# A nanobody against a Pseudomonas GAF domain protein

Target, a GAF domain protein from Pseudomonas: MHQPVPPVQYTPPGLDWLELQAINEVEGLSNVLQLVLLLTGLKFAAIGKFNEENWVAYIVNDEMHLGLEPGSTIPNEVAICTKVMQEHTPLIMPRISDDPAYRSHPNVIKFGLQAYISMPIFLINGEFFGTLCATAPYPADVLGNEKTLDSMKLFSRLSGQLLSLNPAHLA

Starting nanobody (VHH): QVQLAESGGGLVQPGGSLRLSCSASGGNFDYMLLGWYRQAPGKQRELVASITEFLYDHTNYADSVKGRFTISRDNVEKRVYLEMNNLKPEDTAVYYCNAKENFKDYWGQGTQVTVSS

Structure prediction before any mutation:
């Protein structure tokens, strides 16, 4: 009589389970950012975590040379996406100059941003983690396209699933 | 410019049911935060229920209506609904449809709900 064998989780030699999960999380999130740039034609994408004082860059793909790296911080009062954190709804600006609230934003002016999108990221337990952001120094009418927005929503969902592989993010 | 129109309000007995409907035009309906607020005489406008299409927690309800009210949306018809069951006199208020797009609020004109006792 055969007893059921529990599923075996493969762990490569030289890595523990937590190290393997961290590698998979980072590779998956990096692929999400690359897909965002390929599909939108934007030049900067990042996933950042909000804490009480700052937006903290977690993964970055920076073709604009803005100088943000993993661990870089932006104070909440000057982050473009702070209201996404406060209200848990996206910010979608195919042409920033058309939005009176954001066209004079200090970081929009400082970096010459002309298009911006930020999606809230929720972990699989439903808790807010941060934002998937992307931007360009030119307008991007593609951000008004429904299929593009559906893709960004899916990328935000995938990001939350990948982040949830790291148990330190789950309460 | 987002425009909202409510319907379905009226007079109902305690324990009764109503379904409110709100049609939306303009904007990117699928990516709005949609909600119902209410304002009773002499009180401030308060959130009743909200719904978004983002991932894991699509709805939020005021504690006073949990289990009795249900918010839903129809992205094809561009409508948001509030199903109100087991109505109580304290639910008497003007109910307002709300939509948020890029953190700007848009409001309907309101529809009266009266629960008579």
């Amino acid at each position: 009589m055969h007893q059921p064998v529990p599923p075996v989780q493969y762990t490569p030699p030289g890595l523990d389970w937590l190290e393997l999960q961290a590698i998979n999380e980072v590779e998956g999130l990096s692929n999400v950012l690359q897909l965002v740039l390929l599909l939108t034609g934007l030049k900067f994408a990042a996933i950042g975590k909000f804490n009480e004082e700052n937006w903290v860059a977690y993964i970055v793909n920076d073709e604009m040379h803005l100088g943000l790296e993993p661990g870089s911080t932006i104070p909440n009062e000057v982050a473009i996406c702070t209201k996404v954190m406060q209200e848990h709804t996206p910010l979608i600006m195919p042409r920033i100059s058309d939005d009176p609230a954001y066209r004079s934003h200090p970081n929009v002016i400082k970096f010459g941003l002309q298009a911006y999108i930020s999606m809230p990221i929720f972990l699989i337990n439903g808790e807010f983690f941060g934002t998937l952001c992307a931007t360009a120094p030119y307008p991007a009418d593609v951000l008004g396209n429904e299929k593009t927005l559906d893709s960004m929503k899916l990328f935000s969902r995938l990001s939350g699933q990948l982040l949830s592989l790291n148990p330190a993010h789950l309460a | 410019q987002v425009q909202l129109a409510e319907s379905g309000g009226g007079l109902v007995q305690p324990g009764g049911s109503l379904r409110l409907s709100c049609s939306a035009s303009g904007g990117n309906f699928d990516y709005m935060l949609l909600g119902w607020y209410r304002q009773a005489p002499g009180k401030q406008r308060e959130l009743v229920a909200s719904i978004t299409e983002f991932l894991y927690d699509h709805t939020n309800y005021a504690d006073s209506v949990k289990g009795r009210f249900t918010i839903s949306r129809d992205n094809v018809e561009k409508r948001v609904y509030l199903e109100m069951n087991n109505l109580k006199p304290e639910d008497t208020a003007v109910y307002y449809c709300n939509a948020k797009e890029n953190f700007k609020d848009y409001w309907g004109q309101g529809t009266q709900v009266t629960v008579s006792s």

The target site includes a nonpolar stretch (P90, L91, I92, M119, P120, F122) between a helix bearing K83, V84 and E87 and another bearing L149, D150 and K153. All three nanobody CDR loops reach it. Numbering is sequential along each chain and follows no antibody scheme.

Every structure and binding outcome here is computed rather than measured. Each mutant is built on and compared with the incumbent, the best design so far, and all changes are in the nanobody.

Mutant 1. F103Y adds a hydroxyl to the CDR3 ring that rests against target K83, V84, E87 and L91. The mutant is predicted to bind more loosely than the incumbent. No reliable pose emerges, but a polar tip may be costly to bury beside valine and leucine.

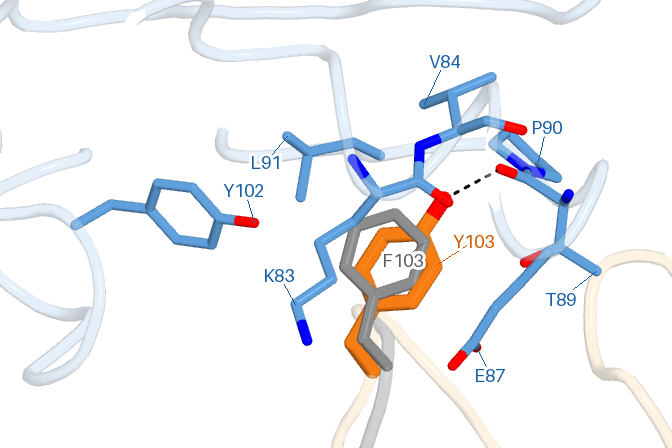
F103Y near target K83, V84, E87 and L91, with the old side chain gray, the new one orange and target residues blue. Only one of the repeated predictions is pictured each time, with dashes for its possible hydrogen bonds; the discussion ignores those that don't recur across predictions.

Mutant 2. F103I puts a branched aliphatic group in place of the same ring. In the incumbent, it shifts predicted binding unfavorably. The docking is again uncertain. Taken with tyrosine, this suggests that the spot needs a flat shape as well as nonpolar character.

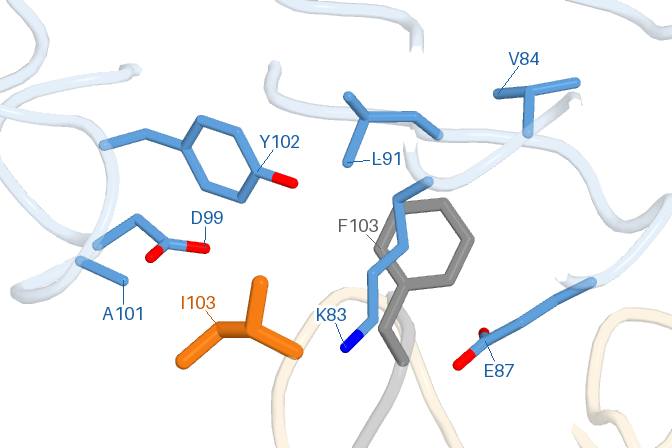
F103I beside target K83, V84, E87 and L91.

Mutant 3. The change here is L33F, enlarging a CDR1 leucine that touches target T89. Predicted binding worsens. The mutant has no dependable placement, so crowding by the rigid ring is only a guess.

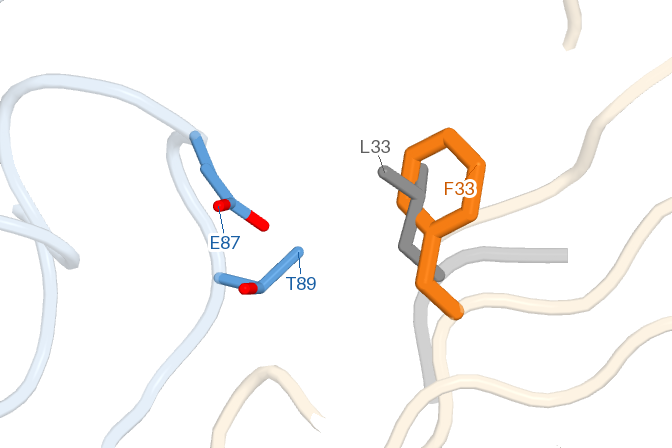
L33F with target E87 and T89.

Mutant 4. N102F replaces a CDR3 asparagine that contacts target L91 and I92 and hydrogen-bonds to the I92 backbone. Against the incumbent, it likely loses on predicted binding. Its pose is unresolved, but a phenyl ring cannot supply that hydrogen bond, which may help register the loop on the target strand.

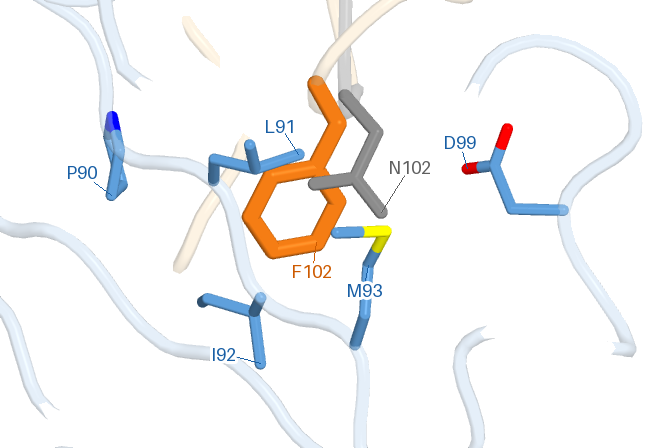
N102F, laid onto the earlier design's pose, near target L91, I92 and M93.

Mutant 5. L33Y and N102S together alter the contact with target T89 and the bond to target I92. The pair is predicted to bind less tightly, and no convincing complex forms in the model. Tyrosine may be too large or serine too short; their effects cannot be separated.

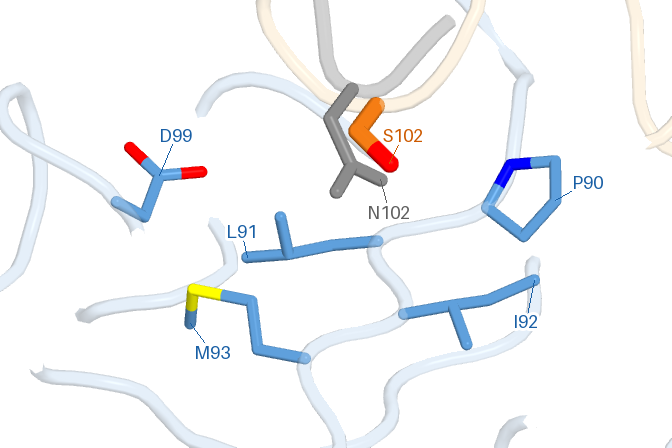
N102S, superimposed on the earlier design's pose, near target L91 and I92.

Mutant 6. F54L and F103R remove two rings: one in CDR2, against target P90, M119, P120 and K153, and the other against target K83, V84, E87 and L91. Together they move computed binding the wrong way. With the geometry unsettled, lost nonpolar packing is a plausible cause, though neither change can be singled out.

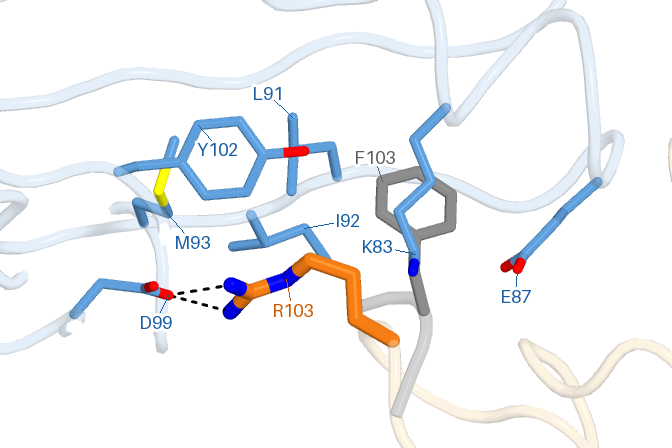
F103R among target K83, E87, L91 and D99.

Mutant 7. Y31V shrinks a CDR1 tyrosine that lies against target I92, L149 and K153 and hydrogen-bonds to D150, including its backbone. Predicted binding improves, and this mutant becomes the incumbent. V31 touches only target L149, while nanobody F54 gains contact with target S156. The contacts do not readily explain the gain; perhaps the tyrosine's hydrogen bonds held the loop in an awkward position.

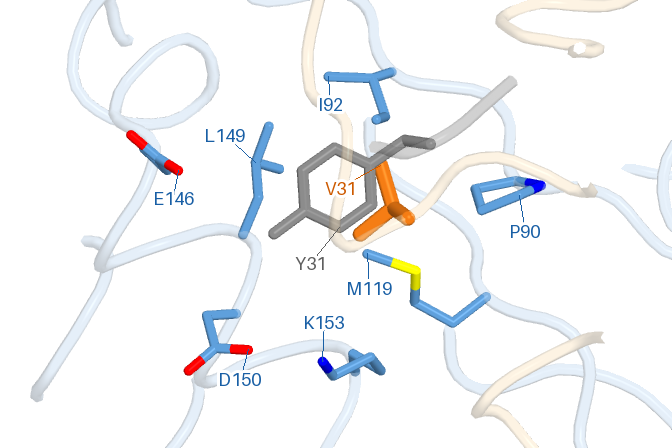
Y31V near target I92, L149, D150 and K153.

Mutant 8. N28R and V31F replace two CDR1 residues that both touch target L149. The pair likely wins on predicted binding, and both changes are kept. R28 retains L149, forms a salt bridge with target D150 and hydrogen-bonds to the target E146 backbone. F31 spreads across target P90, I92, M119, L149 and K153, and nanobody D30 takes over from E53 as the salt-bridge partner of K153. Charge pairing and a ring without a hydroxyl could each contribute.

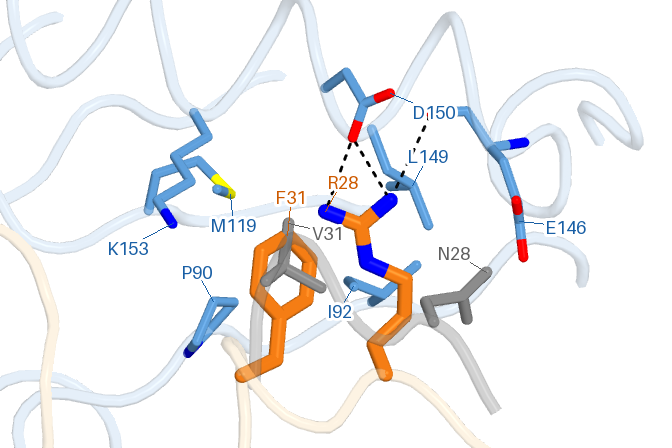
V31F and N28R with target P90, I92, M119, E146, L149 and D150.

Mutant 9. F54M substitutes a flexible chain for the ring on target P90, M119, P120, K153 and S156. The mutant is predicted to bind far more loosely. M54 reaches only P120 and F122, and the bridge from nanobody D30 to target K153 disappears. Methionine apparently cannot reproduce the broad face that spans this patch.

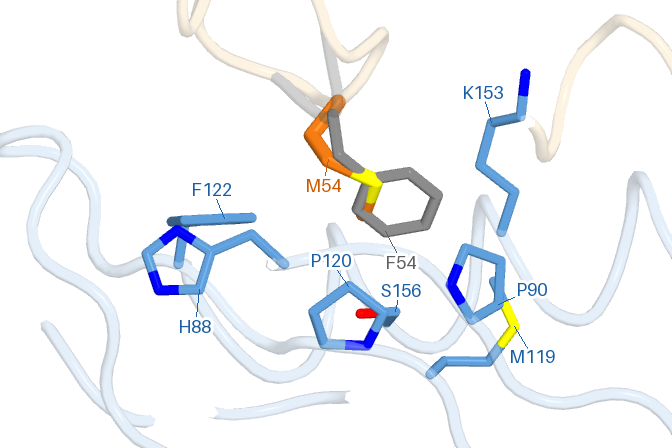
F54M near target P90, M119, P120 and F122.

Mutant 10. F54Y adds a hydroxyl to that same ring. It leaves predicted binding about where it was, and the incumbent stays. Y54 preserves the phenylalanine's contacts and adds target F122. The ring seems to do the work, with room at its edge for a hydroxyl.

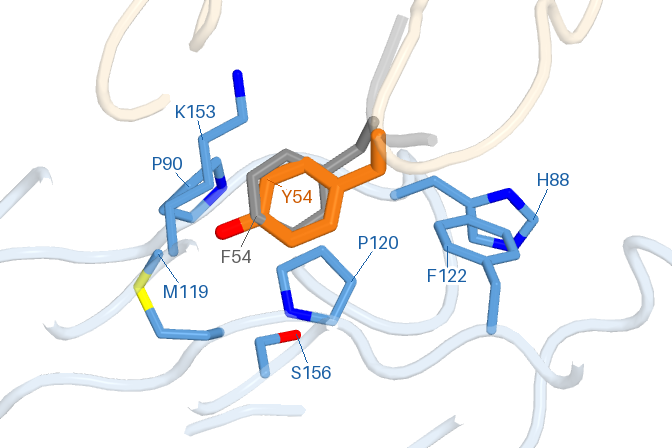
F54Y among target P90, M119, P120, F122 and K153.

Mutant 11. Here F54L, at the same patch, accompanies Y56R, which replaces a CDR2 tyrosine lying on target F122 and G126. Computed binding worsens. L54 loses target M119 and S156, while R56 leaves its nonpolar contact and sits near the like charge of target R157. Thinner packing, repulsion or both may be responsible.

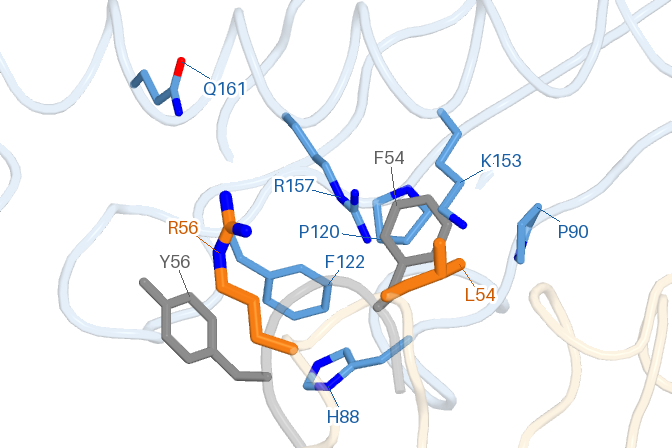
F54L and Y56R near target P90, P120, F122 and R157.

Mutant 12. D57K reverses the charge of a CDR2 residue with no stable target contact. Against the incumbent, it likely wins on predicted binding and is carried forward. K57 also makes no lasting contact, but the nanobody F54 backbone now hydrogen-bonds to target K153. The effect appears indirect, perhaps through loop shape or long-range attraction to a target that is acidic overall.

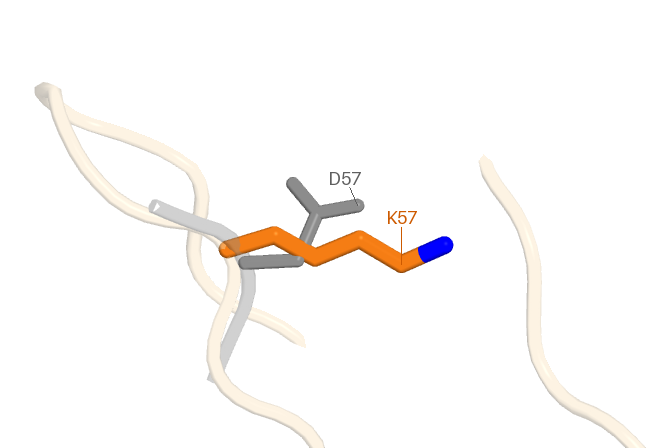
D57K, with no target residue close enough to be drawn.

Mutant 13. H58R lengthens the next CDR2 residue, which likewise lacks a steady target contact. The mutant is predicted to bind much like the incumbent and is not kept. R58 touches target H88 and hydrogen-bonds to the target Q86 backbone, but the bond between nanobody F54 and target K153 is lost. The gain and loss may cancel.

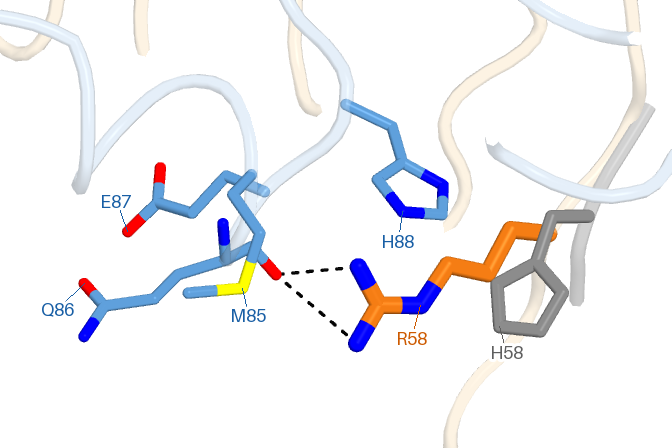
H58R beside target Q86 and H88.

Mutant 14. F54I replaces the ring on target P90, M119, P120 and K153 with a branched side chain. It shifts predicted binding unfavorably. I54 retains only the prolines and loses the backbone bond to K153. As with methionine, hydrophobicity without an aromatic face seems insufficient.

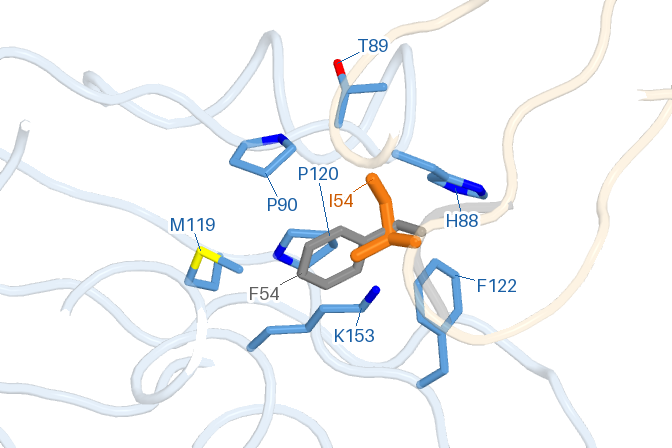
F54I near target P90, M119, P120 and K153.

Mutant 15. The changes are Y56W, at the contact with target F122 and G126, and N102W, at the bond to the target I92 backbone. Predicted binding worsens greatly. W56 extends to target I124 and N125, while W102 touches I92 without the hydrogen bond. Nanobody K100 also loses its salt bridge to target E87. A displaced CDR3 would fit the other losses at position 102, but W56 may share the blame.

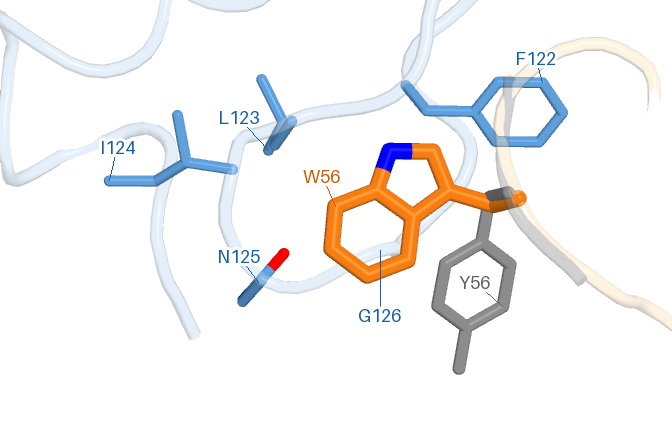
Y56W along target F122, I124, N125 and G126.

Mutant 16. Y56V trims the residue on target F122 and G126, and K100R exchanges the CDR3 lysine paired with target E87. The combination likely wins on predicted binding and becomes the incumbent. V56 and R100 keep the same partners, so the contacts leave the gain unexplained. Valine may fit more economically, or arginine may hold the carboxylate better.

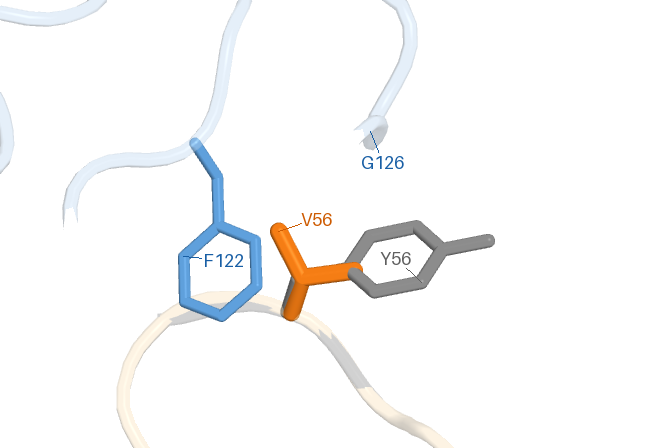
Y56V against target F122 and G126.

Mutant 17. F31W enlarges the ring on target P90, I92, M119 and L149, while F54L removes the ring on target P90, M119, P120 and K153. The mutant is predicted to bind more loosely. W31 keeps its predecessor's contacts and adds K153, but L54 loses M119, P120 and the backbone bond. This resembles the other aliphatic replacements at 54, although tryptophan's own effect is not isolated.

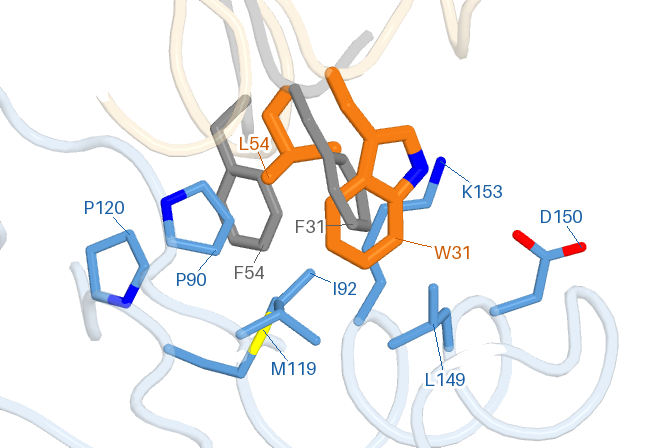
F31W and F54L among target P90, I92, M119, P120, L149 and K153.

The best design is mutant 16, which differs from the start by N28R, Y31F, Y56V, D57K and K100R. It is predicted to bind far better than the starting nanobody, and its interface is modelled with confidence.

Final nanobody: QVQLAESGGGLVQPGGSLRLSCSASGGRFDFMLLGWYRQAPGKQRELVASITEFLVKHTNYADSVKGRFTISRDNVEKRVYLEMNNLKPEDTAVYYCNARENFKDYWGQGTQVTVSS

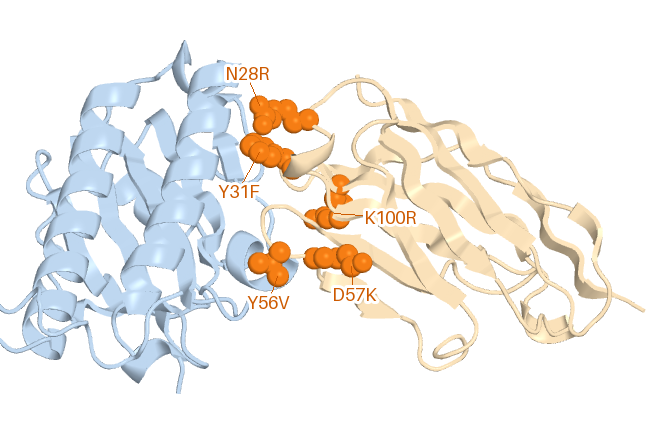
The whole final complex, with the target pale blue, the nanobody pale orange and side chains that differ from the start as orange spheres.

The predictions favor a nonpolar center built on three nanobody rings. Position 54 needs phenylalanine or tyrosine over target P90, M119 and P120. Position 103 favors phenylalanine against target K83, V84, E87 and L91. At 31, the best design has phenylalanine on target I92 and L149, although valine also outperforms the original tyrosine. Nanobody N102 is best left to bond with the target I92 backbone, and leucine is preferred at 33.

Around this center, the favored design pairs nanobody R28, D30, R100 and K104 with target D150, K153, E87 and D99, respectively. It places a small valine at 56 against target F122, and lysine rather than aspartate at 57. The support for R28, F31, V56 and R100 comes from paired changes. The predictions disfavor aliphatic residues at 54, a hydroxyl or loss of the ring at 103, and aromatics at 33 or 102; more tentatively, they warn against a positive charge at 56 near target R157.